# Side chains at a minibinder's interface with a methyltransferase

The target is methylated-DNA--protein-cysteine methyltransferase from Bacillaceae.

Target sequence: MRNTENVYWGSLNHQGWLLYAAATAKGLCCITLPNESFERLAEFVERHFPNANLEPNQAVLEPYLTELKEYLEGKRQKFTVPLDLRGTPFQMSVWKSLLQISYGQWATYSDIAASIGRPSAVRAVGAAIGANPVPFVVPCHRVIGKGGKLTGYRGGLDVKSALLKLENVRIPPSP

Starting binder sequence: DEEEELEERLLGVIEDFEKQLEKGTADKKEFIKALEKVIKKYPDVDISIFLEGYDDIEEFGEAFEKIEEKRKKQ

Predicted structure:
């Protein structure tokens, strides 16, 4: 573990969504949701990279933000940029399971809990999904609640619905 | 290490509570007591990372807020 790191940040404005993103030398470590400010990103870096120097550098972020923009435009279904995810072992297992949900597909919270060998920890899985540092790329929006409900999304249900619509996801419960 | 041990113990308490919720036998006061008992054993561990996201979960939010406030007073 290094005592000092550089964390660079940049921003993307896409159709009224102002998104901030951060990366280390290892990869993308944080993206804010449209309802979140730069301060949310700064707090995340302080908590998870306590000795880090947080510095603006749009050029460093350009490869990551280019893929994010392409995704939001419907032109990209898979991300190729490296990730630097940092969390507890439980969080990491949940986020790794999220990464297995393909574009245009969805899973339930119970599906995720079972996939990580903790079928009784459905709500704890929900907490880990809400703590996802890199939304869009780690697809927390692709997890839906029992009966097809869009329950619990840190970015708000309007953002979750927009992303599911972008991916042409059909949510199963009908009247 | 202590952080991994803390998380496993917290998950055990949480899993028991989630089972109790499904059975309709859940007791929030006992859940909070069990969480506090686990955390008390790890006074030097920064628990803020483990608490991320729980405030958004209806059944957990109040409990984890109380635990976070207690830690700040120390």
């Amino acid at each position: 573990m290094r005592n000092t790191e550089n964390v660079y940040w940049g921003s993307l404005n896409h159709q009224g969504w102002l998104l901030y993103a951060a990366a280390t030398a290892k990869g993308l470590c944080c993206i804010t949701l449209p309802n979140e400010s730069f301060e949310r990103l700064a707090e995340f870096v302080e908590r998870h990279f306590p000795n880090a120097n947080l510095e603006p550098n749009q050029a460093v972020l350009e490869p990551y933000l280019t893929e994010l923009k392409e995704y939001l435009e419907g032109k990209r279904q898979k991300f190729t940029v490296p990730l630097d995810l940092r969390g507890t072992p439980f969080q990491m297992s949940v986020w790794k399971s999220l990464l297995q949900i393909s574009y245009g597909q969805w899973a339930t919270y119970s599906d995720i809990a079972a996939s990580i060998g903790r079928p009784s920890a459905v709500r704890a899985v929900g907490a880990a999904i809400g703590a996802n540092p890199v939304p869009f790329v780690v697809p927390c929006h692709r997890v839906i609640g029992k009966g097809g409900k869009l329950t619990g999304y840190r970015g708000g249900l309007d953002v979750k619905s927009a992303l599911l619509k972008l991916e042409n996801v059909r949510i199963p419960p009908s009247p | 290490d202590e952080e991994e041990e803390l998380e496993e113990r917290l998950l055990g308490v949480i899993e028991d509570f989630e089972k109790q919720l499904e059975k309709g036998t859940a007791d929030k006061k006992e859940f909070i007591k069990a969480l506090e008992k686990v955390i008390k054993k790890y006074p030097d561990v920064d628990i803020s990372i483990f608490l991320e996201g729980y405030d958004d979960i209806e059944e957990f939010g109040e409990a984890f807020e109380k635990i976070e406030e207690k830690r700040k007073k120390q």

Nothing here has been measured in a laboratory: the structures and all effects on binding are a model's predictions.

## The start of helix 1 and the loop tyrosine

Trial 1 makes the substitution E4M near the start of the binder's helix 1, and predicted affinity is essentially unchanged. The glutamate rests against target P89, whereas methionine only grazes it. Giving up both the charge and most of this contact has little effect, which suggests that the position contributes little. The starting design remains the baseline, the best design so far, on which each new substitution is made and judged.

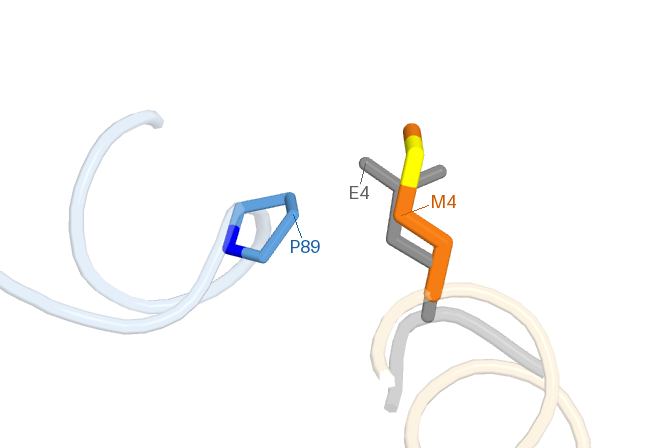
E4M beside target P89, with the old side chain in gray, the new one in orange and the target in blue. These views use one predicted model apiece and draw its polar contacts as dashes; the text follows the consensus of the predictions, so the two can differ.

Trial 2 tests Y54W in the binder's loop, and it comes out level with the baseline in the prediction. Tyrosine lies against target A124 and A127. Tryptophan keeps those contacts and also reaches target R123. The small alanine side chains seem to leave room for either ring, but the extra reach brings no evident gain, so Y54 stays.

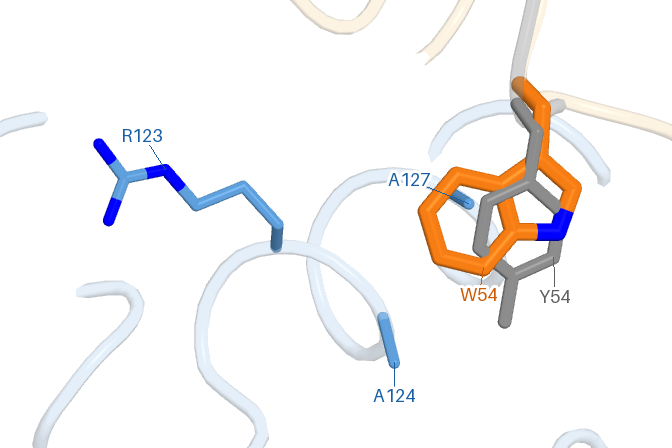
Y54W with target R123, A124 and A127.

## Around target R123 and T88

Trial 3 introduces E18R in helix 1, which is strongly disfavored by the calculation. The glutamate touches target A121 and R123, forms a salt bridge with R123, and hydrogen-bonds to the backbone of V122, R123 and A124. These residues begin a target helix, where exposed backbone NH groups suit a carboxylate. Arginine cannot accept such bonds and would bring positive charge toward R123, which may be why the model cannot place this variant reliably.

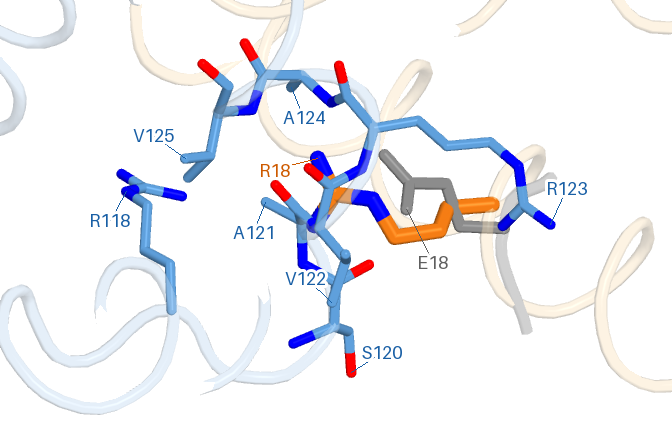
E18R laid onto the baseline's pose, with target R118 and S120 through V125.

In trial 4, the loop substitution I57F is predicted to impair binding. Phenylalanine meets the same target residues as isoleucine: R123, G126 and A127. The differences appear nearby, where binder E18 loses its salt bridge to R123 and binder E59 stops packing against that arginine. The larger ring probably disturbs how R123 sits among its partners, so a substitution can keep its own contacts while costing others.

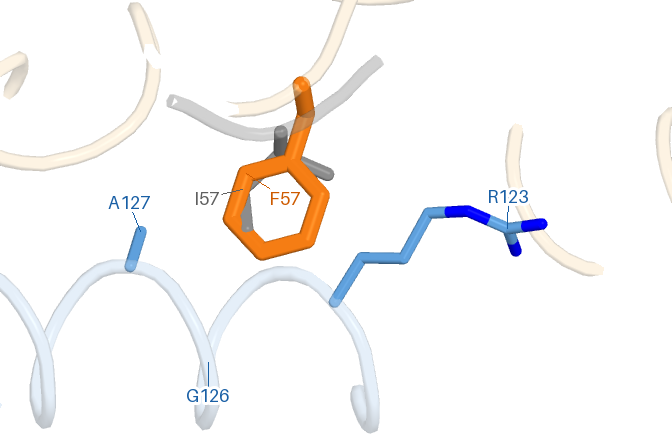
I57F beside target R123, G126 and A127.

Trial 5 makes L21V in helix 1, and predicted affinity is lower. Leucine leans on target R123, but the shorter valine hardly reaches it. The salt bridge from binder E18 to R123 disappears again, as does the contact between binder I57 and target G126. In this baseline, leucine may help hold the flexible arginine where E18 can pair with it.

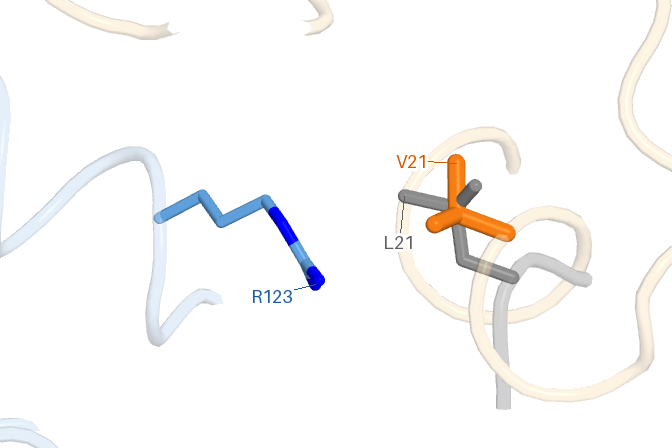
L21V next to target R123.

Trial 6, E7R in helix 1, comes out far behind in the prediction. The glutamate sits against target T88 and F90, hydrogen-bonding to T88 and to the backbone of F90. Like binder E18, it appears to cap the start of a target helix. With arginine, the model finds no dependable arrangement for the complex, plausibly because a long, positive hydrogen-bond donor now faces a site suited to an acceptor.

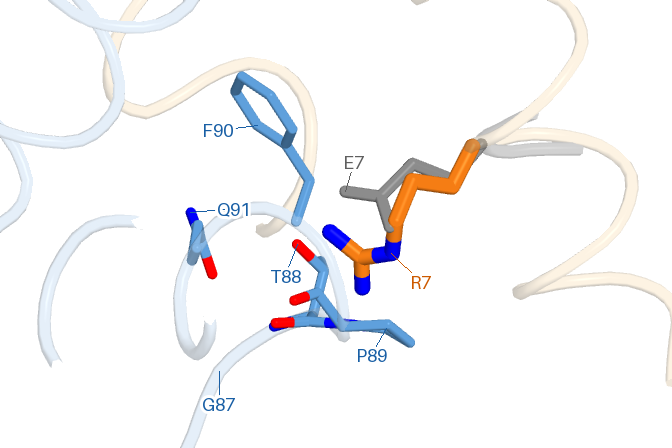
E7R superimposed on the baseline's pose, with target G87 through Q91.

Trial 7 puts L21K into helix 1 and is predicted to impair binding severely. In place of leucine's nonpolar contact, lysine brings a positive charge close to target R123. Binder E18 also loses its contact with target A121 and its hydrogen bonds to the backbone of V122 and R123. Repulsion that unsettles this whole patch would explain why lysine fares worse than the short but neutral valine.

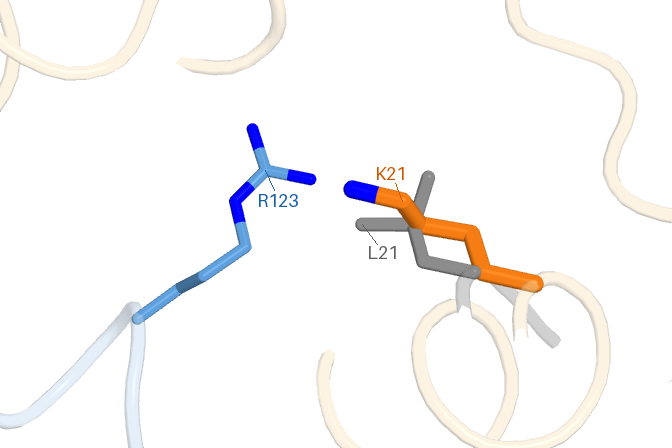
L21K alongside target R123.

Trial 8 tries I57V in the loop, and the calculation favors it. Valine, one carbon smaller than isoleucine, stays against target R123 and A127 but no longer touches G126. That lost contact does not itself explain a gain. Taken with the phenylalanine result, however, it suggests that space beside R123 is tight and a compact side chain fits more easily. I57V is carried forward into the new baseline.

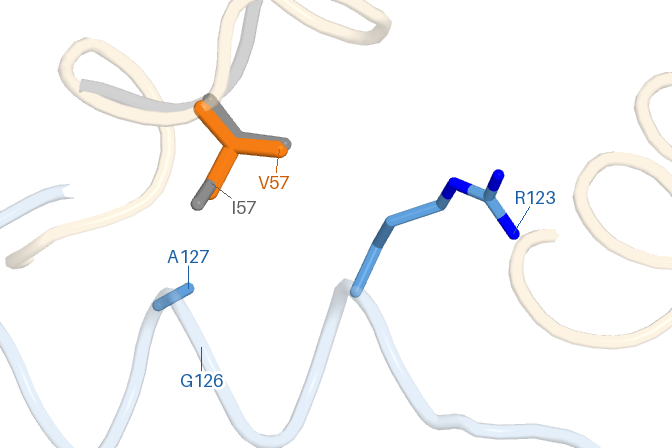
I57V with target R123, G126 and A127.

Trial 9 makes E18D in helix 1, and predicted affinity is much lower. Aspartate keeps the packing, salt bridge and backbone hydrogen bond with target R123. It loses the backbone bonds to target V122 and A124 and the packing against A121 and V122, while binder K19 comes away from target S120. Negative charge alone thus seems insufficient: glutamate's extra methylene probably lets the carboxylate reach across the first turn of the target helix.

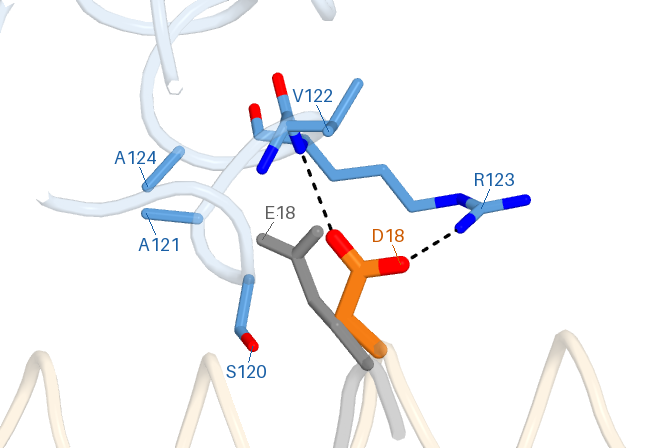
E18D beside target S120 through A124.

In trial 10, E59L in the loop is disfavored by the calculation. Glutamate forms a salt bridge with target R123, whereas leucine makes no lasting contact with the target. The baseline's salt bridge between binder E22 and R123 also goes, along with the packing of binder E52 against target H48. Position 59 appears to contribute through charge, which a hydrophobic side chain cannot supply.

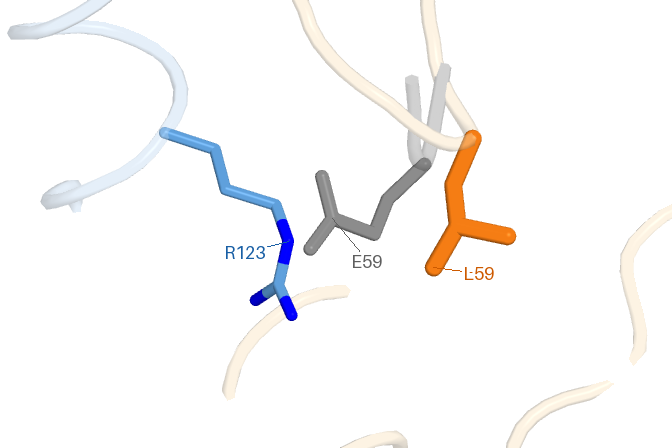
E59L and target R123.

## Along the face of helix 1

Trial 11 tests E7F, which comes out behind the baseline in the prediction. The ring still touches target T88, but glutamate's hydrogen bonds and its contact with target F90 are gone, and binder F50 loses its own contact with T88. Packing seems a poor replacement for the polar bonds here. The setback is smaller than with arginine, perhaps because phenylalanine removes the negative charge without reversing it.

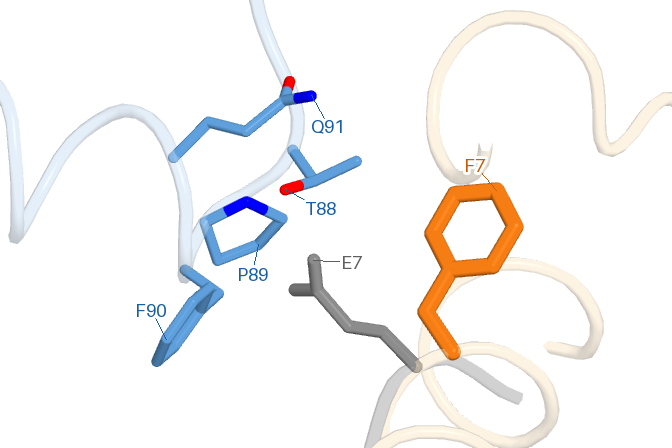
E7F with target T88, P89, F90 and Q91.

With E15A in trial 12, predicted affinity is far lower. Glutamate pairs with the charge of target R118 and lies against S120 and A121 in the same target loop, while alanine holds on to none of them. Other contacts vanish too: binder L11 with target R118, binder K19 with target S120, and the salt bridge from binder E22 to target R123. E15 may therefore help seat a long stretch of helix 1.

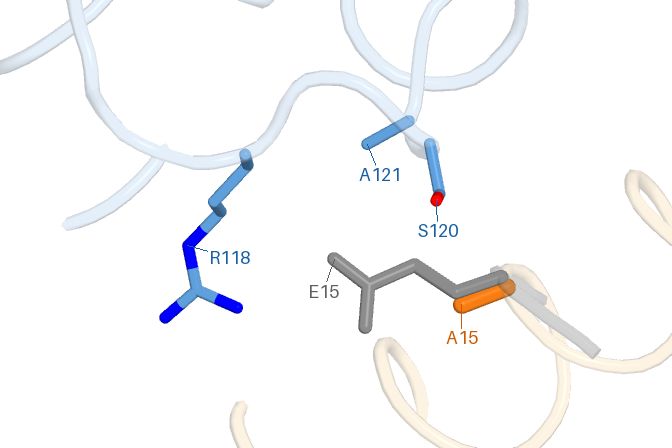
E15A facing target R118, S120 and A121.

Trial 13 makes E15D at the same position, and the calculation strongly disfavors it. Although aspartate keeps the charge, it forms no salt bridge with target R118 and only brushes S120 and A121. Binder E18 also loses contact with target V122. Alanine and aspartate are both shorter than glutamate, so the likely requirement is an acid long enough to span the gap.

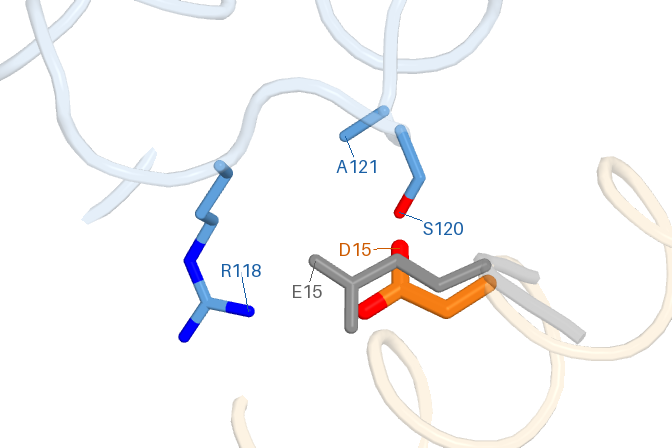
E15D with target R118, S120 and A121.

Trial 14 introduces I14E, which is predicted to impair binding greatly. Isoleucine makes only glancing contact with target A124, yet the glutamate variant has no trustworthy placement on the target. So faint a contact does not explain so large an effect. One possibility is that isoleucine supports the binder's own fold, or occupies a sheltered spot where a charge is costly.

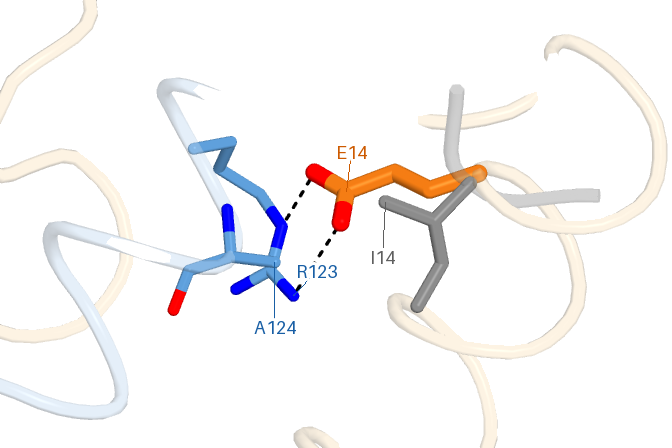
I14E laid onto the baseline's pose, near target R123 and A124.

## Facing target A127 and T88

Trial 15 makes Y54A in the binder's loop and comes out well behind in the prediction, by a large margin. Tyrosine covers target A124 and A127, whereas alanine scarcely meets A127. Binder F60 gains a contact with A124, but evidently does not compensate. Since tryptophan is tolerated here, this patch probably needs a broad side chain to cover its small nonpolar residues.

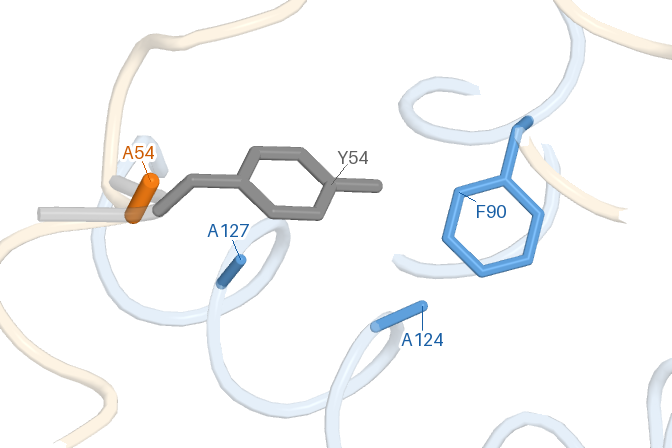
Y54A with target F90, A124 and A127.

Trial 16 makes F50I, also in the loop, and is predicted to improve binding. Both phenylalanine and isoleucine rest against target T88, so the contacts offer no clear explanation. The smaller, branched side chain may fit more comfortably or steady the loop's shape. F50I joins I57V in the baseline.

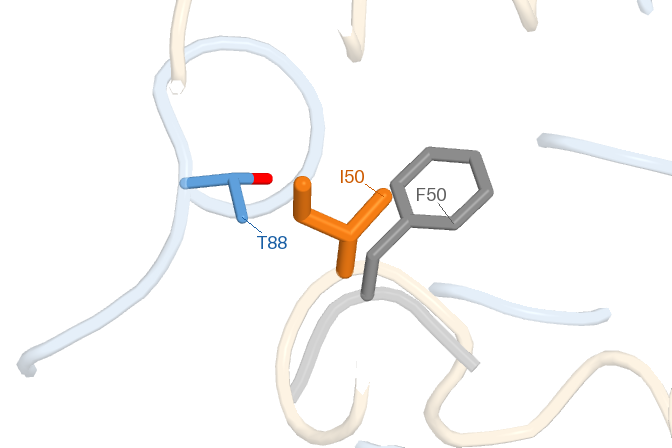
F50I beside target T88.

Trial 17 places E7P in helix 1, and predicted affinity is sharply lower. Proline's side chain cannot make glutamate's hydrogen bonds to target T88 and the F90 backbone, and the model settles on no convincing complex. Proline also lacks a backbone NH and tends to distort helices, which could add to the damage. The baseline keeps E7.

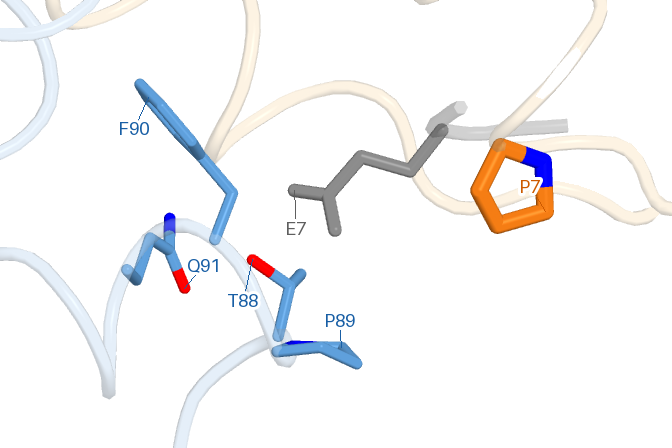
E7P superimposed on the baseline's pose, with target T88 through Q91.

## The interface as a whole

The best design carries F50I and I57V. Its predicted affinity is higher than that of the starting design, and its interface is modelled with confidence.

Final binder sequence: DEEEELEERLLGVIEDFEKQLEKGTADKKEFIKALEKVIKKYPDVDISIILEGYDDVEEFGEAFEKIEEKRKKQ

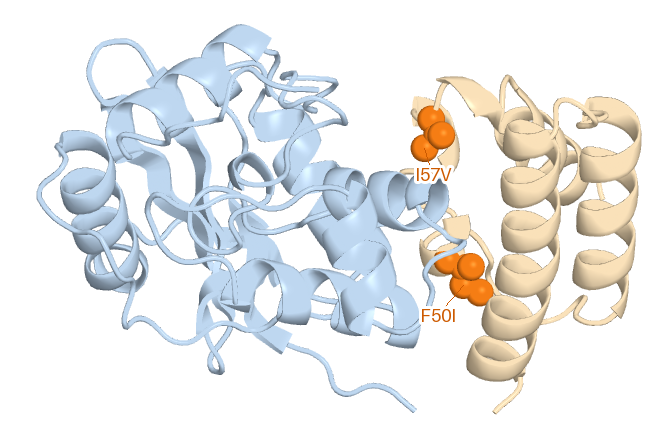
The final complex, with the target in pale blue, the binder in pale orange and the substituted side chains I50 and V57 as orange spheres.

The predictions favor a binder that presents glutamates at positions 7, 15 and 18 of helix 1. E7 bonds to target T88 and the F90 backbone, E15 pairs with target R118, and E18 engages both the charge of target R123 and the backbone around it. Reach appears to matter along with charge, since aspartate cannot stand in at 15 or 18.

In the binder's loop, the calculation favors a large aromatic residue at 54 over target A124 and A127, and an acid at 59 to pair with target R123. It prefers compact, branched hydrophobic residues to phenylalanine at 50 and 57: isoleucine against target T88, and valine against target R123 and A127. On helix 1, it favors keeping the nonpolar I14 and L21, while position 4 accepts glutamate or methionine.

The changes to avoid, by these predictions, are positive charge at binder positions 7, 18 or 21, phenylalanine or proline at 7, and glutamate at 14. Shortening the side chains at 15, 18, 21 or 54 is also disfavored, as is trading the acid at 59 for leucine or adding bulk at 57.